Interviewer: What is the starting design, and how does it sit? The target is a nuclear transport factor 2 family protein from Hyphomicrobiales, possibly just one domain of it, and the binder is an 80-residue miniprotein.

Target sequence: MMDFWKTEERLWREGAPAYEELMTGDCIMVFGPVGILERDRIAESIRAAPRWSSVEMSDQIVREHGGKVVILAYRARAEREGGGAYDACCTSTYIREGDVWRIAHHQQSPV

Starting binder sequence: RREFSEAELKRRLRELIDILIEHDPDGKKYEKDLKNIDSMSREEVEEVLREVFGFFVQLFMMKPKDEELKEAIRELREIQ

In silico complex, binder last:
Amino acid sequence: MMDFWKTEERLWREGAPAYEELMTGDCIMVFGPVGILERDRIAESIRAAPRWSSVEMSDQIVREHGGKVVILAYRARAEREGGGAYDACCTSTYIREGDVWRIAHHQQSPV
Amino acid sequence: RREFSEAELKRRLRELIDILIEHDPDGKKYEKDLKNIDSMSREEVEEVLREVFGFFVQLFMMKPKDEELKEAIRELREIQ
């Protein structure tokens, strides 16, 4: 439970190294203005983008299925140093690959 | 052969960096590229365009009604 929320925070704050460590080989993500991204596009986009300086997650829900799939849902408020904020409702899907959990899907719905 | 000449890519990059700095103080990291743009290789220009694209996407996520940011993203997608 707590490890998945720490993992989500790493993805928001650390950027490309965390994504490269944590994504499945076939990961997909959906972001409002850019649409659907596959793994190589995800890593490229995140590597280029500035880092979020903070993220606050709330309204967190966890659903576990068969010990092999975990779905997260939550509200995020992310901020940049120097101002500006981004609000979204998010989902993430983690799958277990052997003894390791990896993110297979993430979607942000801006609010 | 690409759709855009190297000279056109440099002109577009210069304009995009100027817009970026107006929207995001962290865009000032590219002021060195503005000063040296004429000497940059095509590959260097394309790399900076990819980085600038990431900035504009994030800015548009924070300001989704901003038409200048939307247009910047559209232009960057054409180049890519």

Designer: The structures and binding effects, however plausible, are all predictions rather than measurements. The binder leans mainly on its third helix. Its Phe53, Val57, Phe60 and Met61 cover the target's nonpolar Pro33 and Val34, while Phe55, Gln58 and Met62 meet the area around target Pro50 and Trp52. Binder Asp24 and Asp26 form salt bridges with target Arg80, and binder Arg50 forms one with target Glu44.

Interviewer: What happens with Val57→Ala in the binder?

Designer: It is predicted to strengthen binding, and becomes the working design. Valine touches target Pro33 and Val34, whereas alanine reaches only Pro33. Elsewhere, binder Lys29 gains a hydrogen bond to the backbone of target Ala48, and binder Arg50 moves against target Arg41. The smaller side chain may let the helix settle differently.

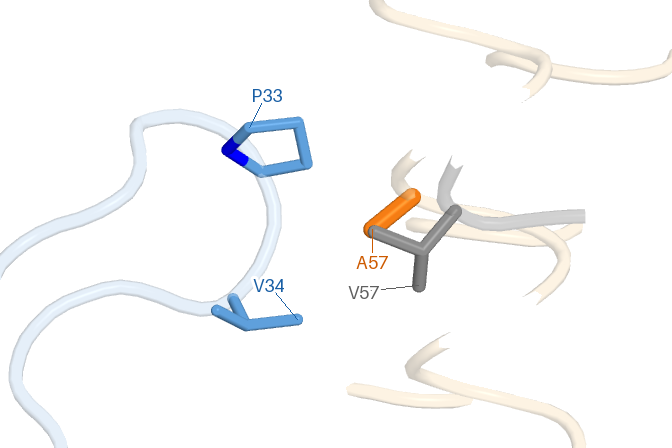
Val57→Ala near target Pro33 and Val34, with the old side chain gray, the new one orange and target residues blue. Dashes in these pictures mark polar contacts in a single prediction; the text counts only contacts that most of the models share.

Interviewer: How about Phe55→Ile?

Designer: That is predicted to weaken binding, so phenylalanine stays. Its ring rests on target Pro50, and the isoleucine variant has no reliable placement. A flat aromatic face probably suits the proline ring better than a short, branched chain.

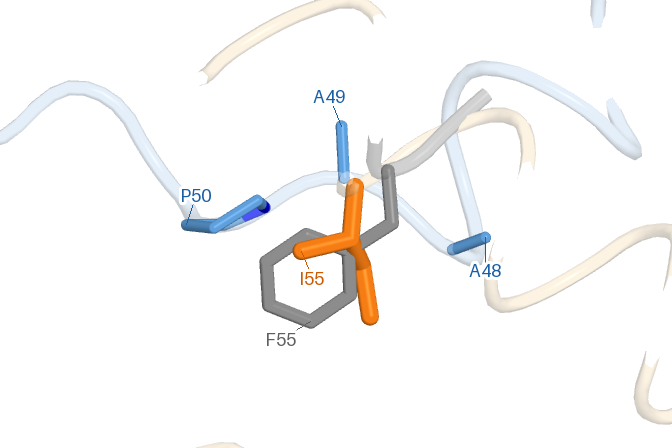
Phe55→Ile beside target Ala48, Ala49 and Pro50.

Interviewer: And Asp24→Phe together with Tyr30→Lys?

Designer: The pair is predicted to weaken binding sharply and is dropped. Asp24, in a binder loop, pairs with target Arg80, while Tyr30 in the second helix only grazes target Ala48. Phenylalanine cannot make that salt bridge, but the variant's pose is uncertain and either mutation could be responsible.

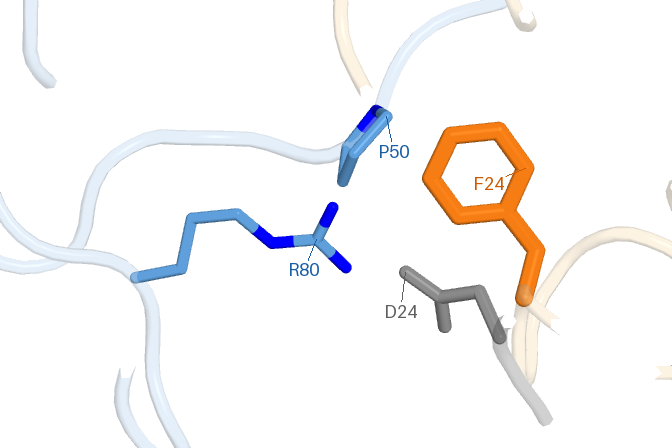
Asp24→Phe with target Pro50 and Arg80.

Interviewer: What does Arg50→His do?

Designer: Predicted binding is about the same, and arginine stays. Both side chains lie against target Arg41 and Glu44. Histidine gives up the salt bridge to Glu44 but also removes a positive charge from beside Arg41, so the two effects may cancel.

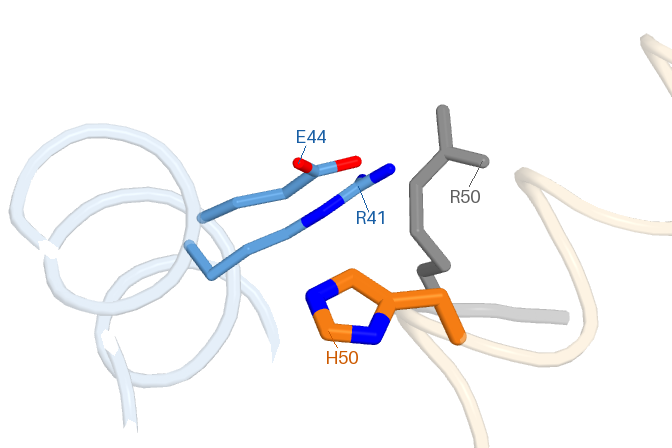
Arg50→His near target Arg41 and Glu44.

Interviewer: What about Gln58→Tyr?

Designer: Binding is predicted to weaken, so it is not kept. Glutamine fits against target Ala49, Pro50 and Trp52, and hydrogen-bonds to both the Pro50 backbone and Arg80. Tyrosine touches all four residues but makes neither bond, suggesting that this spot needs well-placed polar groups more than bulk.

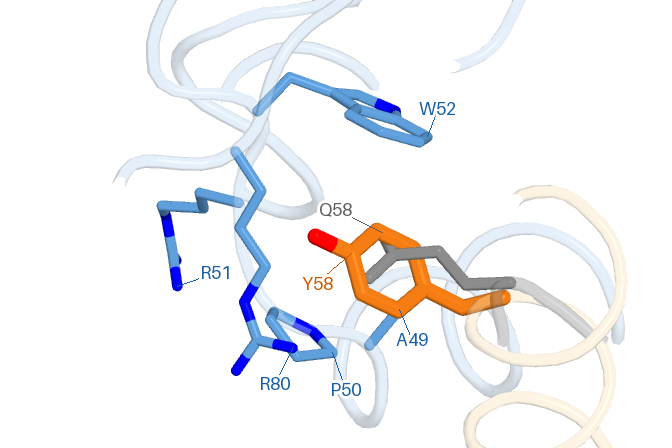
Gln58→Tyr among target Ala49, Pro50, Arg51, Trp52 and Arg80.

Interviewer: Suppose Ala57→Leu is combined with Gln58→Ile?

Designer: That is predicted to weaken binding greatly, and both are discarded. No trustworthy pose emerges. Leucine may crowd the place where alanine meets target Pro33, and isoleucine cannot supply glutamine's side-chain hydrogen bonds. This trial does not separate those costs.

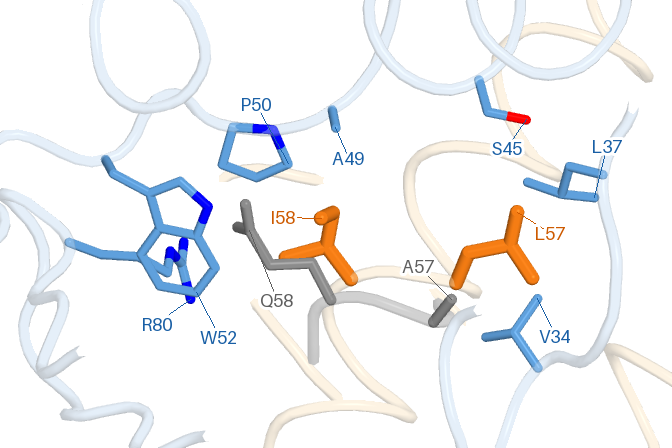
Ala57→Leu and Gln58→Ile with target Val34, Leu37, Ser45, Ala49, Pro50, Trp52 and Arg80.

Interviewer: How do Lys29→Trp and Met62→His fare?

Designer: Together they are predicted to weaken binding severely, so neither stays. Lys29, in the second helix, bonds to the backbone of target Ala48, and Met62 nestles against target Trp52, Arg80 and Gly84. Rigid rings may fit poorly where these flexible chains sit, though without a dependable pose I cannot blame either one.

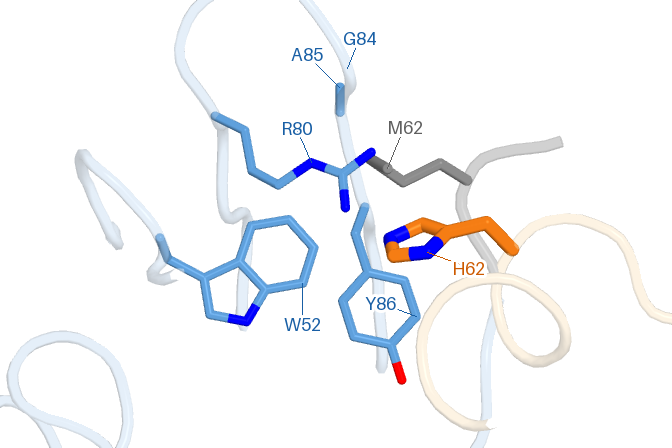
Met62→His near target Trp52, Arg80, Gly84, Ala85 and Tyr86.

Interviewer: And Met61→Ile with Arg77→Lys?

Designer: They are predicted to weaken binding by a wide margin and are set aside. Met61 lies against target Pro33 and Tyr86. Arg77, in the fourth helix, touches Pro33 and hydrogen-bonds to the target backbone at Gly32 and Pro33. The variant cannot be placed with confidence. Isoleucine's shorter reach could matter, as could lysine's more limited hydrogen bonding.

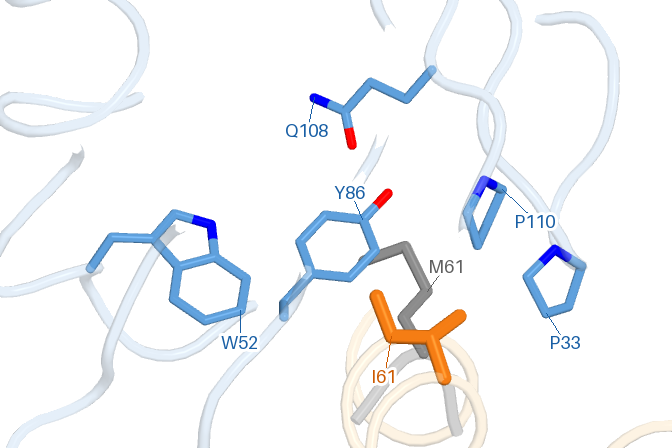
Met61→Ile with target Pro33, Trp52, Tyr86, Gln108 and Pro110.

Interviewer: What comes of Asp26→Ile?

Designer: This mutation is predicted to weaken binding drastically, so aspartate remains. From the second helix, it touches target Pro50 and forms a salt bridge with target Arg80. The variant has no reliable pose, but a branched hydrocarbon plausibly makes a poor neighbor for that charged arginine.

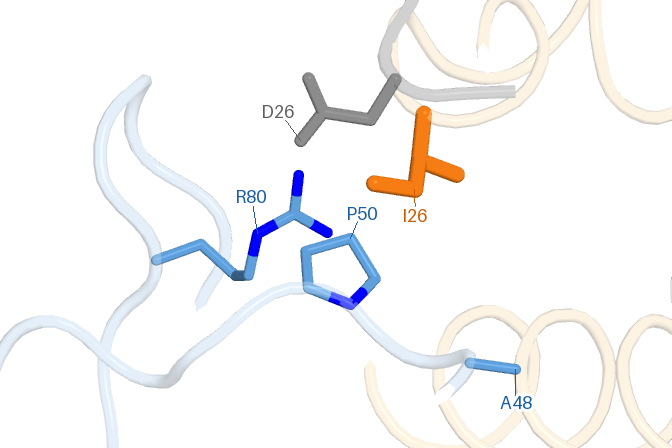
Asp26→Ile, laid onto the earlier design's pose, near target Ala48, Pro50 and Arg80.

Interviewer: What if Phe55→Ile comes with Ala57→Gly?

Designer: The combination is predicted to weaken binding far more than Phe55→Ile alone, and is dropped. It removes both the ring on target Pro50 and the methyl group on target Pro33, leaving the pose unresolved. Glycine seems to add to the damage, perhaps by sacrificing that contact or loosening the helix.

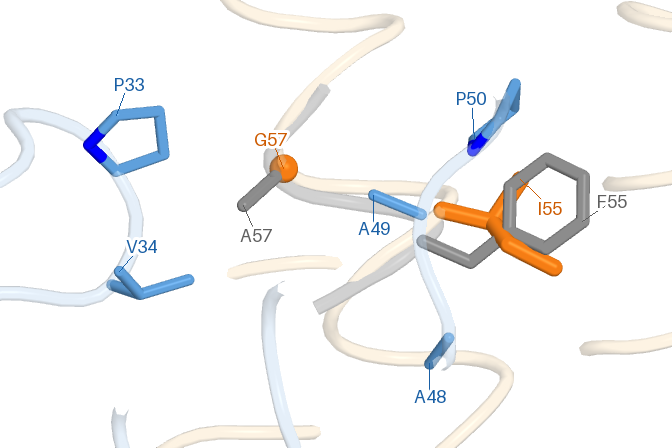
Phe55→Ile and Ala57→Gly with target Pro33, Val34, Ala48, Ala49 and Pro50.

Interviewer: How does Phe53→Leu turn out?

Designer: It is predicted to weaken binding substantially, and phenylalanine is retained. The ring covers target Pro33 and Val34, while the leucine variant finds no convincing position. Since both are hydrophobic, the ring's size or flat shape probably matters.

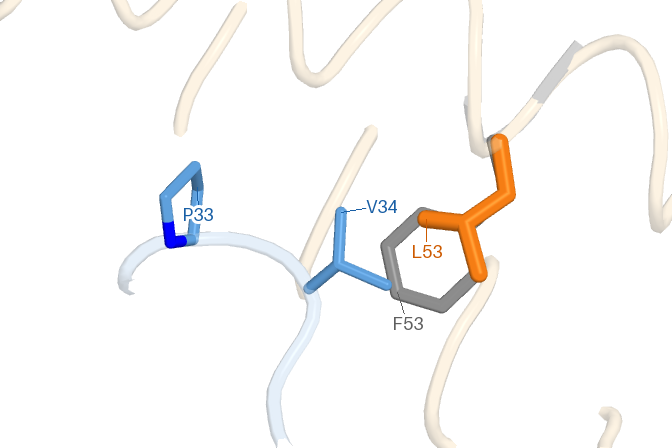
Phe53→Leu beside target Pro33 and Val34.

Interviewer: And Ile73→Phe?

Designer: This is predicted to strengthen binding, and it joins the working design. In the fourth helix, isoleucine touches target Pro33, whereas phenylalanine lies on Val34. Binder Phe53 shifts from Val34 to target Leu37 and Arg41, binder Ala57 picks up Val34, and binder Arg50 leaves the like-charged Arg41. The larger ring may help the binder cover this nonpolar patch more snugly.

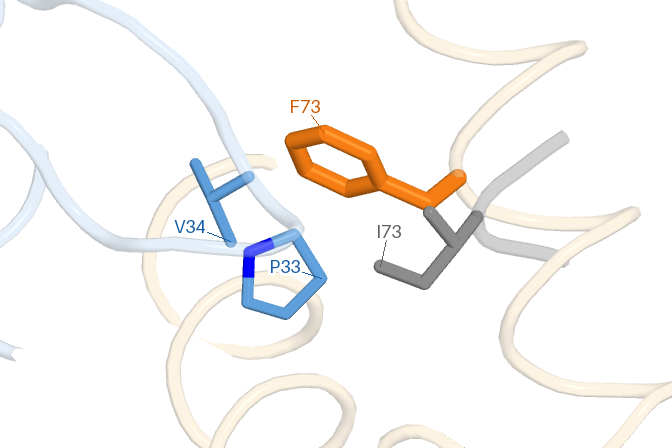
Ile73→Phe near target Pro33 and Val34.

Interviewer: What about Glu51→Gln with Phe60→Leu?

Designer: Binding is predicted to strengthen, so both are carried forward. Binder position 51 just brushes target Ala48 before and after, and leucine keeps phenylalanine's contact with target Pro33. The binder's loop residue Pro64 now reaches Pro33 too. These small differences do not clearly explain the gain or show which mutation provides it.

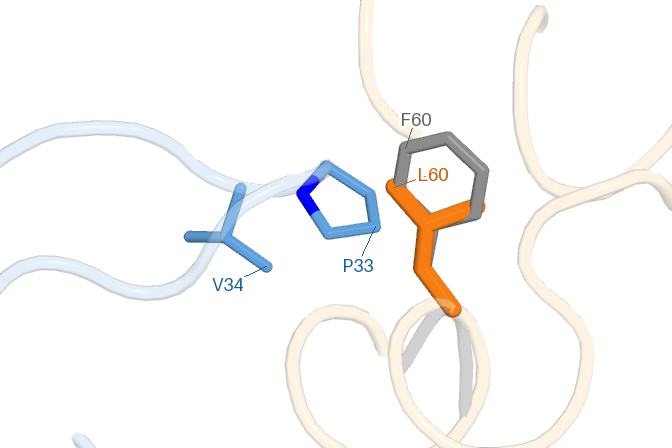
Phe60→Leu beside target Pro33 and Val34.

Interviewer: What does Phe55→Ile do in this working design?

Designer: Here too it is predicted to weaken binding, and is left out. Isoleucine touches target Ala48 instead of Pro50. Two hydrogen bonds also vanish, from binder Lys29 to the Ala48 backbone and from binder Gln80 to target Arg41. The ring on Pro50 may therefore help position the whole binder.

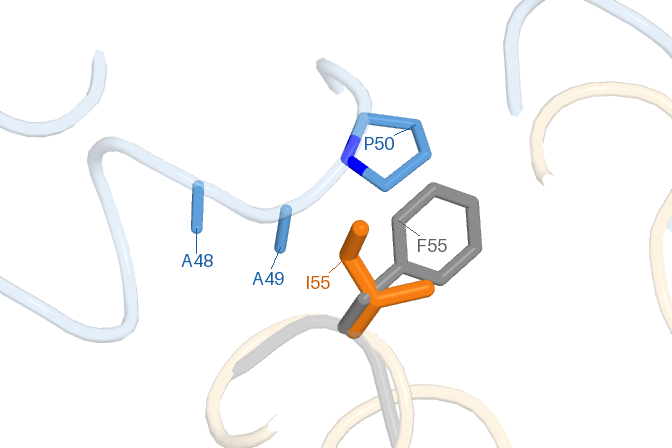
Phe55→Ile with target Ala48, Ala49 and Pro50.

Interviewer: And Ala57→Val alongside Arg77→Trp?

Designer: The two are predicted to weaken binding, so the working design stands. Valine keeps alanine's contact with target Val34, and tryptophan lies on target Leu37, where arginine only skims Val34. Some packing appears elsewhere, but binder Lys29 loses its backbone hydrogen bond and binder Arg50 its salt bridge. Extra bulk may displace the binder, though neither mutation is isolated here.

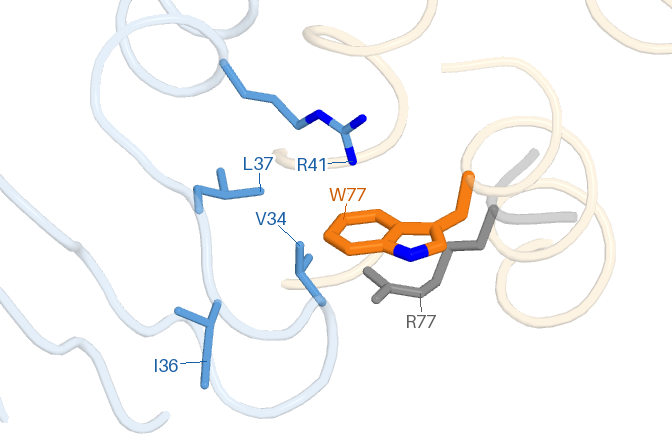
Arg77→Trp near target Val34, Ile36, Leu37 and Arg41.

Interviewer: How about Asp26→Glu?

Designer: Binding is predicted to hold roughly steady, and aspartate stays. Glutamate touches target Pro50 but loses the salt bridge to target Arg80. That bridge thus looks dispensable here. Given the isoleucine result, keeping an acidic or polar side chain may matter more.

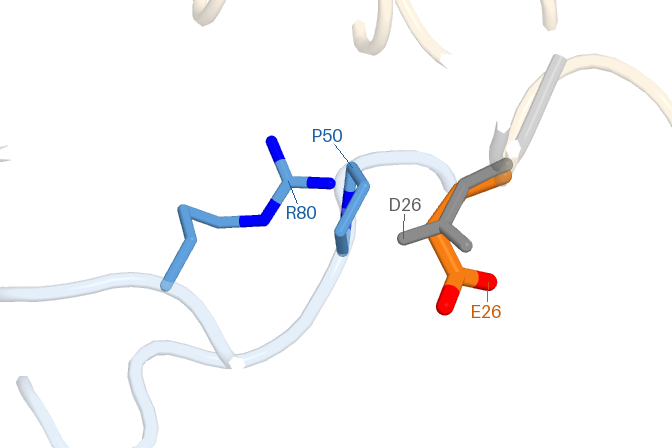
Asp26→Glu with target Pro50 and Arg80.

Interviewer: And Gln80→Thr in the binder?

Designer: It makes little difference to predicted binding and is not adopted. Glutamine, at the binder's tail, hydrogen-bonds to target Arg41, and threonine does so through its backbone, which may explain the tolerance.

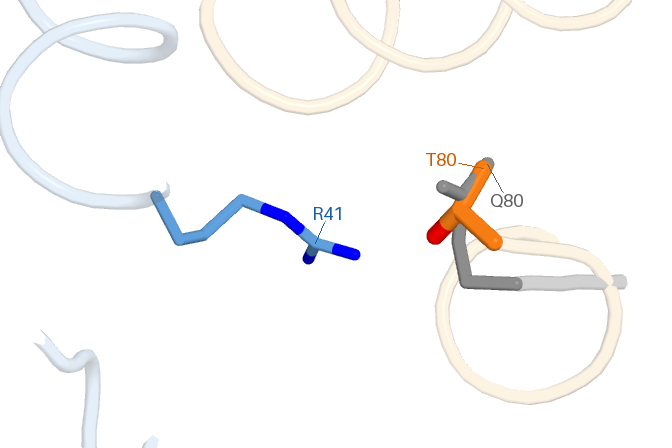
Binder Gln80→Thr beside target Arg41.

Interviewer: Which design is best overall?

Designer: The one carrying Glu51→Gln, Val57→Ala, Phe60→Leu and Ile73→Phe. It is predicted to bind far more strongly than the starting design, with a confidently modelled interface.

Final binder sequence: RREFSEAELKRRLRELIDILIEHDPDGKKYEKDLKNIDSMSREEVEEVLRQVFGFFAQLLMMKPKDEELKEAFRELREIQ

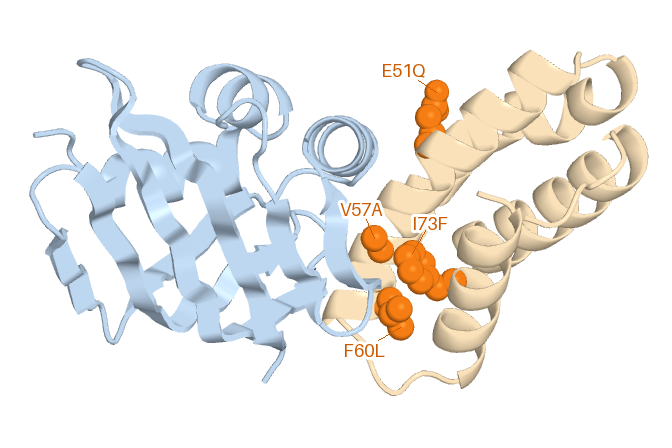
The final complex, with the target pale blue, the binder pale orange and side chains that differ from the start as orange spheres.

Interviewer: So what does this target want from a binder?

Designer: The predictions favor close nonpolar cover of target Pro33, Val34 and Leu37, with aromatic rings at binder positions 53 and 73, a small alanine at 57, and leucine accommodated at 60. They also favor phenylalanine at binder 55 on target Pro50, glutamine at 58 bonding to the Pro50 backbone and Arg80, and an acidic residue at 26.

Binder Asp24, Lys29, Met61 and Met62 look worth keeping, the methionines for their packing around target Tyr86, although each is changed only in a pair. Binder positions 50 and 80 tolerate the polar alternatives tried. The predictions argue against aliphatic replacements for the rings at 53 and 55, hydrophobic residues at 26 or 58, and either extra bulk or glycine at 57.